A lysine projects from a helix of the target, oxidoreductase TM_0325 from Pterygota, placing a positive charge beside a largely nonpolar surface. The starting design, a 66-residue minibinder, lays its second helix across this surface and pairs its two strands with strands of the target. All structures and effects described here are a model's predictions, plausible but untested by experiment.

Target sequence (possibly one domain of the protein): MNFTGKVVLITGASSGIGAATAIKFAKLGALLSLTGRKAENLKKVADECKKVSGNEHFTVVGSLEVEEDTKRILKATIDKYSKLDVLVNNAGIVELGSIEATSLEQYDRVFGVNVRAVYHLTMLATPYLVKSKGNIVNVSSVNGLRSFAGLLAYNMSKSAVDQFTRCVALELAPNRCVLTASILE

Starting design: MSLEEEYRAVMEEVVEALEEDDDDDDERIDLRIDAAIRLIAVSPENDNGMLIISISEDGMEAYARN

Co-folded model of the target and the binder:
């Protein structure tokens, strides 16, 4: 497999699955734009990506809770590399909450990061991805966390991202085999 | 092998690995990330091979343009 010259933007790239994903793409020759809230952690991931690839990789510190940061993250990626080939929407947050113990503030915080930011970043990235015949990978669960009772807003946000993904697929990848890999219980 | 057949083969390997899985949730997501990368790499560069991929704790879905 070879991703030489492909530009990959990864959200939530400073730790966990995002960092591991970055290293996998770097080993295959991709040029990365890594974003997350913690500059030191992003630098560590970028340094590891350089070590395994021999290429410099770009970092953009920002918070997906902030609409202006989402705009800036995409713009900086395009300014750096002039294109985008893969968008990995991986950032997300988890909060405990249930119908008897929740708030609109909690709802807005969870949906702001997990849904609104994904919607916004994808909206901004789509023209570049269409031009490059690129790809989108949406990771709806945070670091593999399974749904539990008591994760109300998070569980809702996961379903929203899954449905968003299907809708975007109908628009950008019509007439296609839906290929599913799932656990049967 | 057609592009659809290659995609299906990758997805079948993921299903088999998930069914054998006693591992934690991070390893299961990592397996699906690897599969997503393989699906993207199988798509020819000059084709209308835009892939939209969803990865969740319950599974993985891939949608391809043809």
């Amino acid at each position: 497999m070879n991703f030489t010259g492909k530009v990959v933007l990864i959200t939530g790239a400073s730790s966990g699955i995002g960092a591991a994903t970055a290293i996998k793409f770097a080993k295959l020759g991709a040029l990365l734009s890594l974003t997350g809230r913690k500059a030191e952690n992003l630098k560590k991931v970028a340094d590891e990506c350089k070590k395994v690839s021999g290429n410099e990789h770009f970092t953009v510190v920002g918070s997906l809770e902030v609409e202006e940061d989402t705009k800036r993250i995409l713009k900086a990626t395009i300014d750096k590399y002039s294109k985008l080939d893969v968008l990995v929407n991986n950032a997300g947050i988890v909060e405990l909450g249930s119908i008897e113990a929740t708030s609109l503030e909690q709802y807005d915080r969870v949906f702001g990061v997990n849904v609104r930011a994904v919607y916004h970043l994808t909206m901004l990235a789509t023209p570049y991805l269409v031009k490059s015949k690129g790809n989108i990978v949406n990771v709806s669960s945070v670091n593999g966390l399974r749904s539990f009772a008591g994760l109300l807003a998070y569980n809702m946000s996961k379903s929203a991202v899954d449905q968003f993904t299907r809708c975007v697929a109908l628009e950008l990848a019509p007439n296609r085999c839906v290929l599913t890999a799932s656990i049967l219980e | 092998m057609s592009l659809e057949e290659e995609y299906r083969a990758v997805m079948e390997e993921v299903v088999e690995a998930l069914e054998e899985d006693d591992d934690d949730d991070d390893e299961r997501i990592d397996l699906r990330i690897d599969a997503a990368i393989r699906l993207i790499a199988v798509s020819p560069e000059n084709d209308n091979g835009m892939l939209i991929i969803s990865i969740s704790e319950d599974g993985m879905e891939a949608y391809a343009r043809n």

That lysine is target K24. Every mutation is in the binder, and each mutant is compared with the working design, the best so far.

## Mutant 1: I37Q and L51Q

Together, I37Q and L51Q are expected to hurt. Binder I37, on the second helix, rests against target M1, F3, K24 and F25, while L51, on the first strand, lies against target N135. Both become polar, and the model cannot place the mutant reliably. Lost nonpolar packing is a likely cause, though this pair cannot apportion the blame.

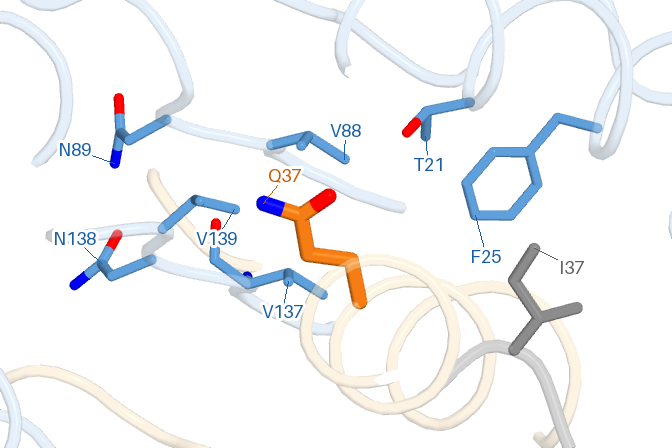
I37Q overlaid on the earlier pose near target T21, F25 and V137, with the old side chain gray, the new one orange and target residues blue. Here and below, any dashes link polar atoms that lie close in one sampled model; the text goes by what most predictions agree on, which may be fewer bonds.

## Mutant 2: I37Q

Alone, I37Q comes out behind in the prediction. The binder's position is again uncertain, so this mutation is enough to do harm. An amide probably finds too few hydrogen-bond partners beside target F3 and F25. I37 stays.

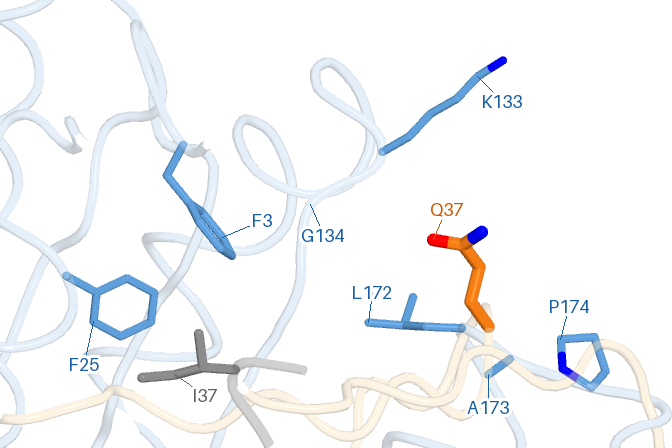
I37Q overlaid on the earlier pose, with target F3, F25 and L172.

## Mutant 3: R65P

The predicted effect of R65P is positive. In the binder's C-terminal loop, arginine lay against target A173, whereas proline only grazes target N175 and R176. Meanwhile, binder M50 gains a backbone hydrogen bond with target L172, and binder N66 meets target N175. Proline may stiffen the tail, and it removes a positive charge near R176. The working design now carries P65.

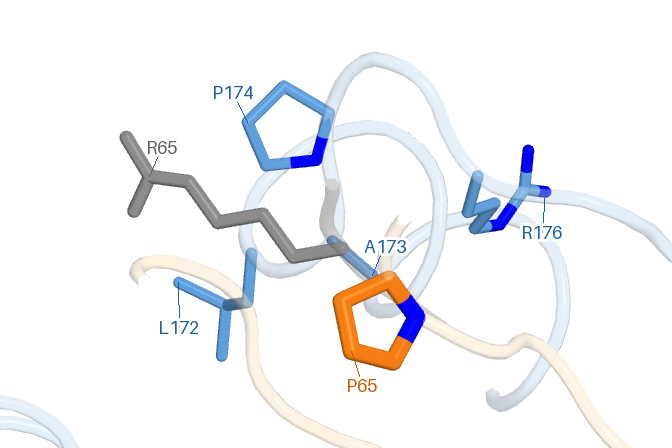
R65P with target L172, A173, P174 and R176.

## Mutant 4: D30A

D30A is expected to hurt badly. Binder D30, on the second helix, forms a salt bridge with target K24 that alanine cannot make, and the mutant has no dependable pose. The charge pair appears to help anchor the helix, and D30 stays.

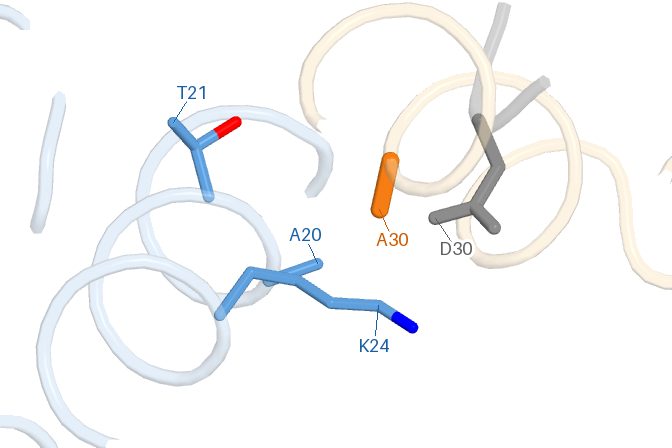
D30A with target A20, T21 and K24.

## Mutant 5: I53S and Y63W

I53S with Y63W comes out about level in the prediction. On the first strand, serine keeps the backbone bonds to target I136 and N138 but loses isoleucine's contact with V137. On the second, tryptophan gives up tyrosine's hydrogen bond to target R166 while spreading onto T165 and R176. Gains may offset losses, or both mutations may matter little. Neither is kept.

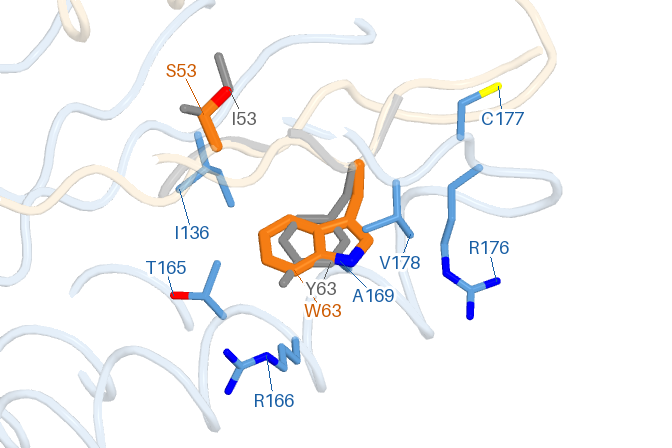
Y63W and I53S with target I136, T165, R166, A169 and V178.

## Mutant 6: I53R and E61D

For I53R with E61D, the predicted effect is strongly negative. No reliable complex emerges. Arginine brings length and charge to a position against nonpolar target V137, and aspartate shortens the second-strand side chain that forms a salt bridge with target R166. Either could be responsible, and both are dropped.

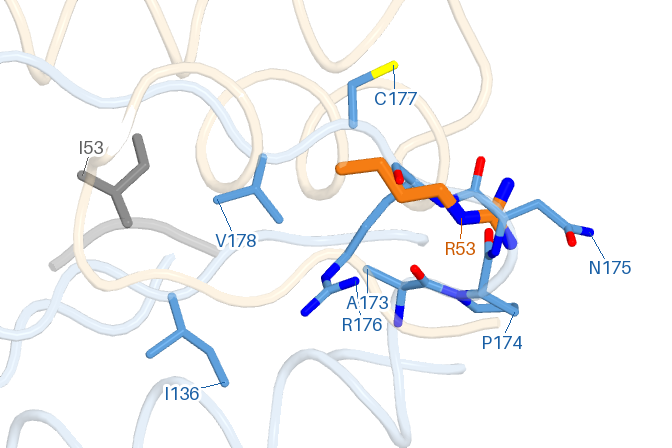
I53R overlaid on the earlier pose, with target I136, R176 and V178.

## Mutant 7: Y7H and E61A

The mutant with Y7H and E61A falls behind in the prediction. Binder Y7, on the first helix, covers target L179, which the smaller histidine may do less well. Alanine at 61 cannot pair with target R166. With the pose uncertain, these explanations remain inferences, and the working design is unchanged.

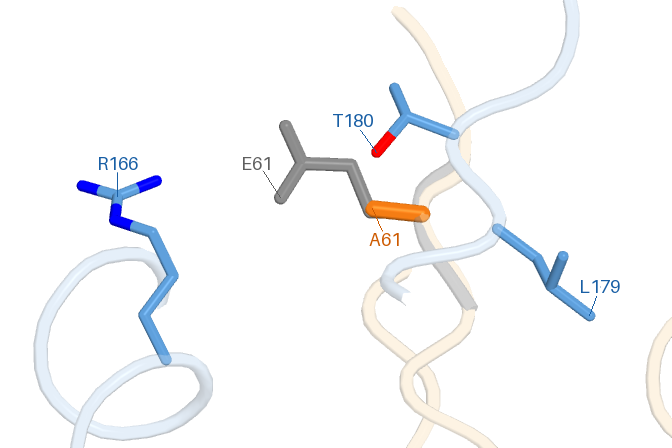
E61A with target R166, L179 and T180.

## Mutant 8: A64E

A64E comes out far behind in the prediction. Binder A64, on the second strand, bonds through its backbone to target C177, and glutamate leaves the model without a settled pose. A carboxylate may be poorly accommodated near target C177 and L179. The mutation is discarded.

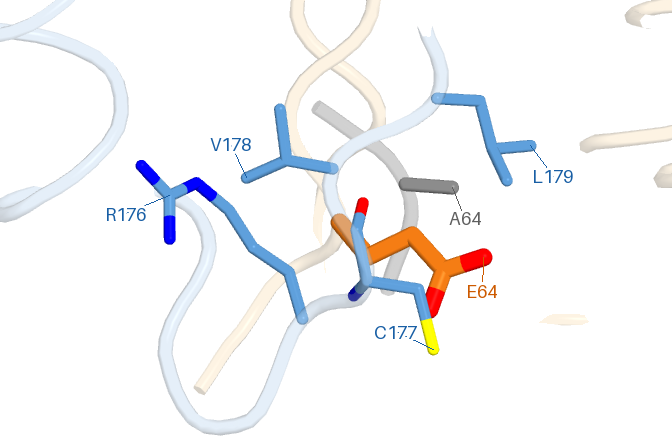
A64E overlaid on the earlier pose, with target R176, C177, V178 and L179.

## Mutant 9: D22Q, R38Y and A41F

Combined, D22Q, R38Y and A41F are expected to hurt greatly. Binder D22 is a loop residue with no lasting target contact. On the second helix, R38 touches target M1, and A41 touches M1 and F3. Two aromatic rings might crowd this corner, but the mutant's placement is too uncertain to tell. None is retained.

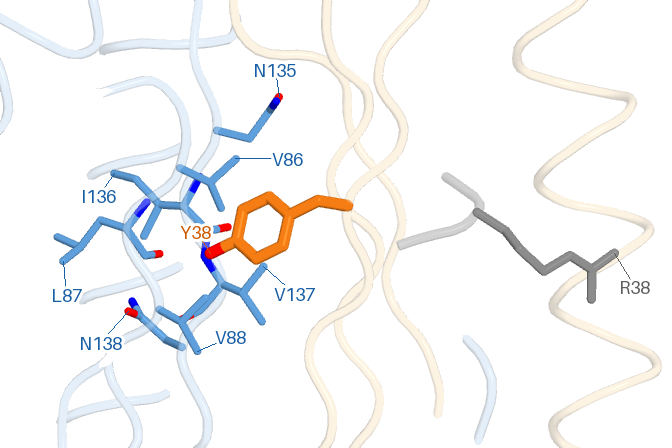
R38Y overlaid on the earlier pose, with target V86, V88, N135 and V137.

## Mutant 10: P44F and A64V

P44F with A64V has a large positive predicted effect. Proline at the end of the second helix made no consistent contact, whereas phenylalanine reaches target F3, K6, D85 and V86. Valine keeps the backbone bond to target C177 and adds packing against C177 and L179. Branched and nonpolar, it plausibly suits this strand better than glutamate does. Both join the working design, with their separate contributions unknown.

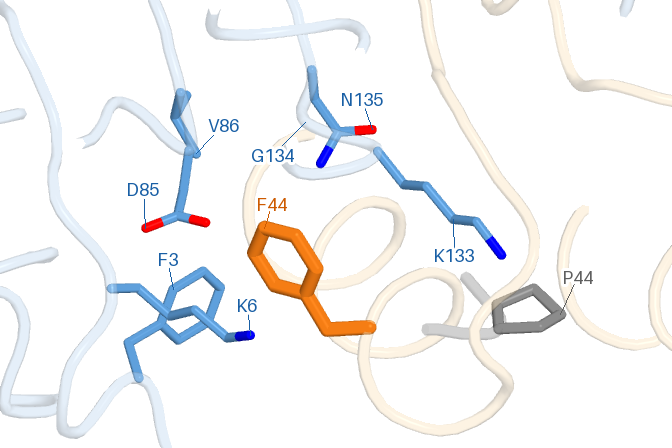
P44F with target F3, K6, D85 and V86, the old binder overlaid on the new pose.

## Mutant 11: V15E, I33M and S54N

V15E, I33M and S54N together are expected to help. On the first helix, glutamate keeps valine's contact with target A181. On the second, methionine trades target I17 for V137 while still touching T21 and K24. On the first strand, asparagine remains against target T165 and adds a hydrogen bond to D162. Flexible packing and a longer polar reach may both contribute, and all three are carried forward.

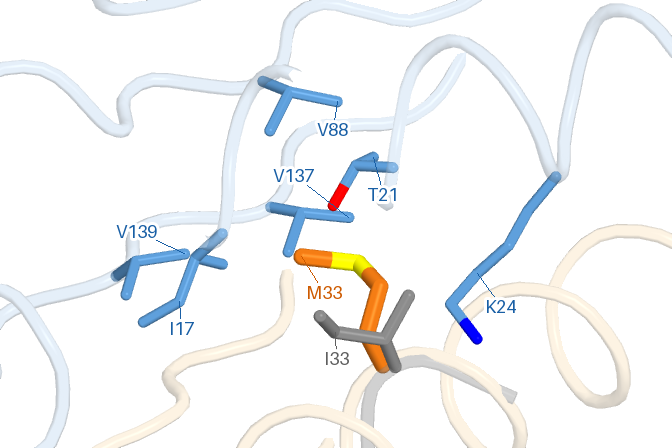
I33M with target I17, T21, K24 and V137.

## Mutant 12: M33Q

The prediction puts M33Q far behind. Glutamine is close to methionine in size but polar, and the model no longer docks the binder convincingly. Since isoleucine and methionine both fit here, the space between target T21 and V137 seems to need a nonpolar occupant. M33 remains.

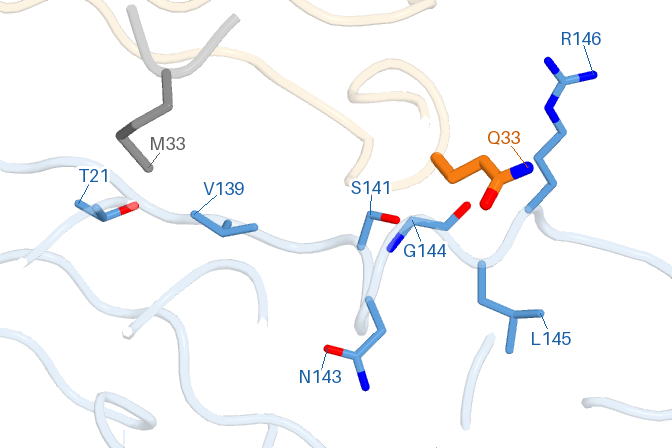
M33Q overlaid on the earlier pose, with target T21, V139 and G144.

## Mutant 13: F44N and P65Q

F44N with P65Q is expected to make little difference. Asparagine only brushes target F3, K6 and N135, while glutamine in the tail forms a hydrogen bond with target N175 involving the backbone. Binder A62 also switches backbone partners from target L179 to C177. Compensation is possible, but the tie cautions against crediting the earlier gain to F44 alone. The working design keeps F44 and P65.

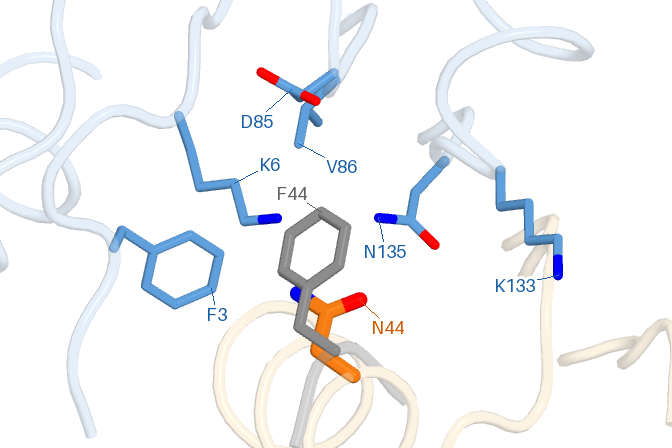
F44N with target F3, K6, D85 and N135.

## Mutant 14: D26Y, R28M and E61G

The predicted effect of D26Y, R28M and E61G is sharply negative. On the second helix, D26 skims target N143 and G144, and R28 touches target I183 near the like charge of R146. Methionine should relieve that repulsion, yet no trustworthy pose results. Glycine removes the salt bridge to target R166 and may loosen the strand, while tyrosine adds bulk. The causes cannot be separated, and none of the mutations is kept.

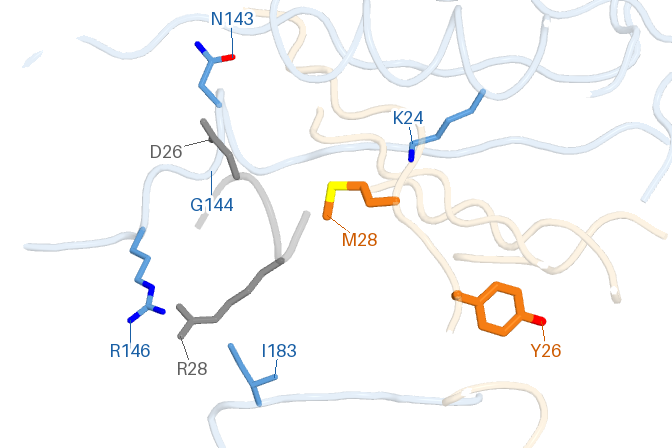
R28M and D26Y overlaid on the earlier pose, with target N143, G144, R146 and I183.

## Mutant 15: I29F and G49E

With I29F and G49E, the mutant comes out ahead in the prediction. On the second helix, phenylalanine keeps the contact with target I17 and extends to V139. Loop residue 49, which as glycine hardly met the target, now forms a salt bridge with target R176. Either addition could outweigh the lost contacts, including binder Y7 with target L179. Both mutations are adopted.

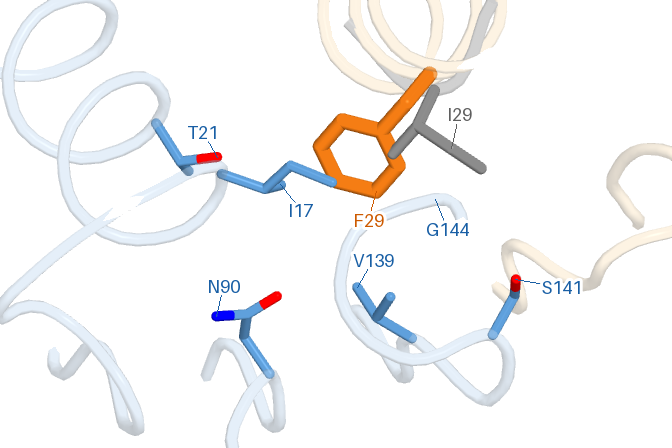
I29F with target I17, T21, V139 and G144.

## What the target wants

The best design carries V15E, I29F, I33M, P44F, G49E, S54N, A64V and R65P, and comes out far ahead of the start in the prediction.

Final sequence: MSLEEEYRAVMEEVEEALEEDDDDDDERFDLRMDAAIRLIAVSFENDNEMLIINISEDGMEAYVPN

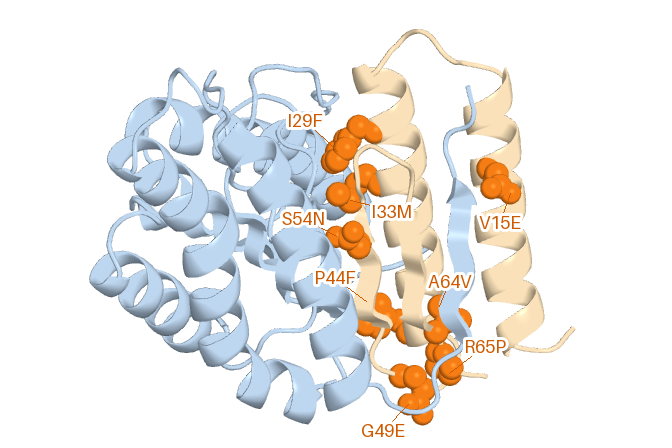
The final complex, with the target pale blue, the binder pale orange and side chains that differ from the start as orange spheres.

The predictions favor a second helix with a nonpolar face: binder 33 against target T21 and V137, and binder 37 against target F3 and F25. They also favor an aspartate at binder 30, paired with target K24. Glutamine at 33 or 37 and alanine at 30 are each best avoided.

The strands hold on through backbone bonds, binder 51, 53 and 55 along target I136 to S140, and binder 60, 62 and 64 along target A181 to C177. Position 64 accepts a small nonpolar side chain and disfavors glutamate, while proline is preferred to arginine at 65.

Other preferences rest on combined mutations and are less certain: phenylalanine at 29 and 44, asparagine at 54 facing target D162, and glutamate at 49 facing target R176. Glutamate at 61, facing target R166, also seems worth keeping, since every mutant lacking it falls behind in the prediction, although it is never changed alone.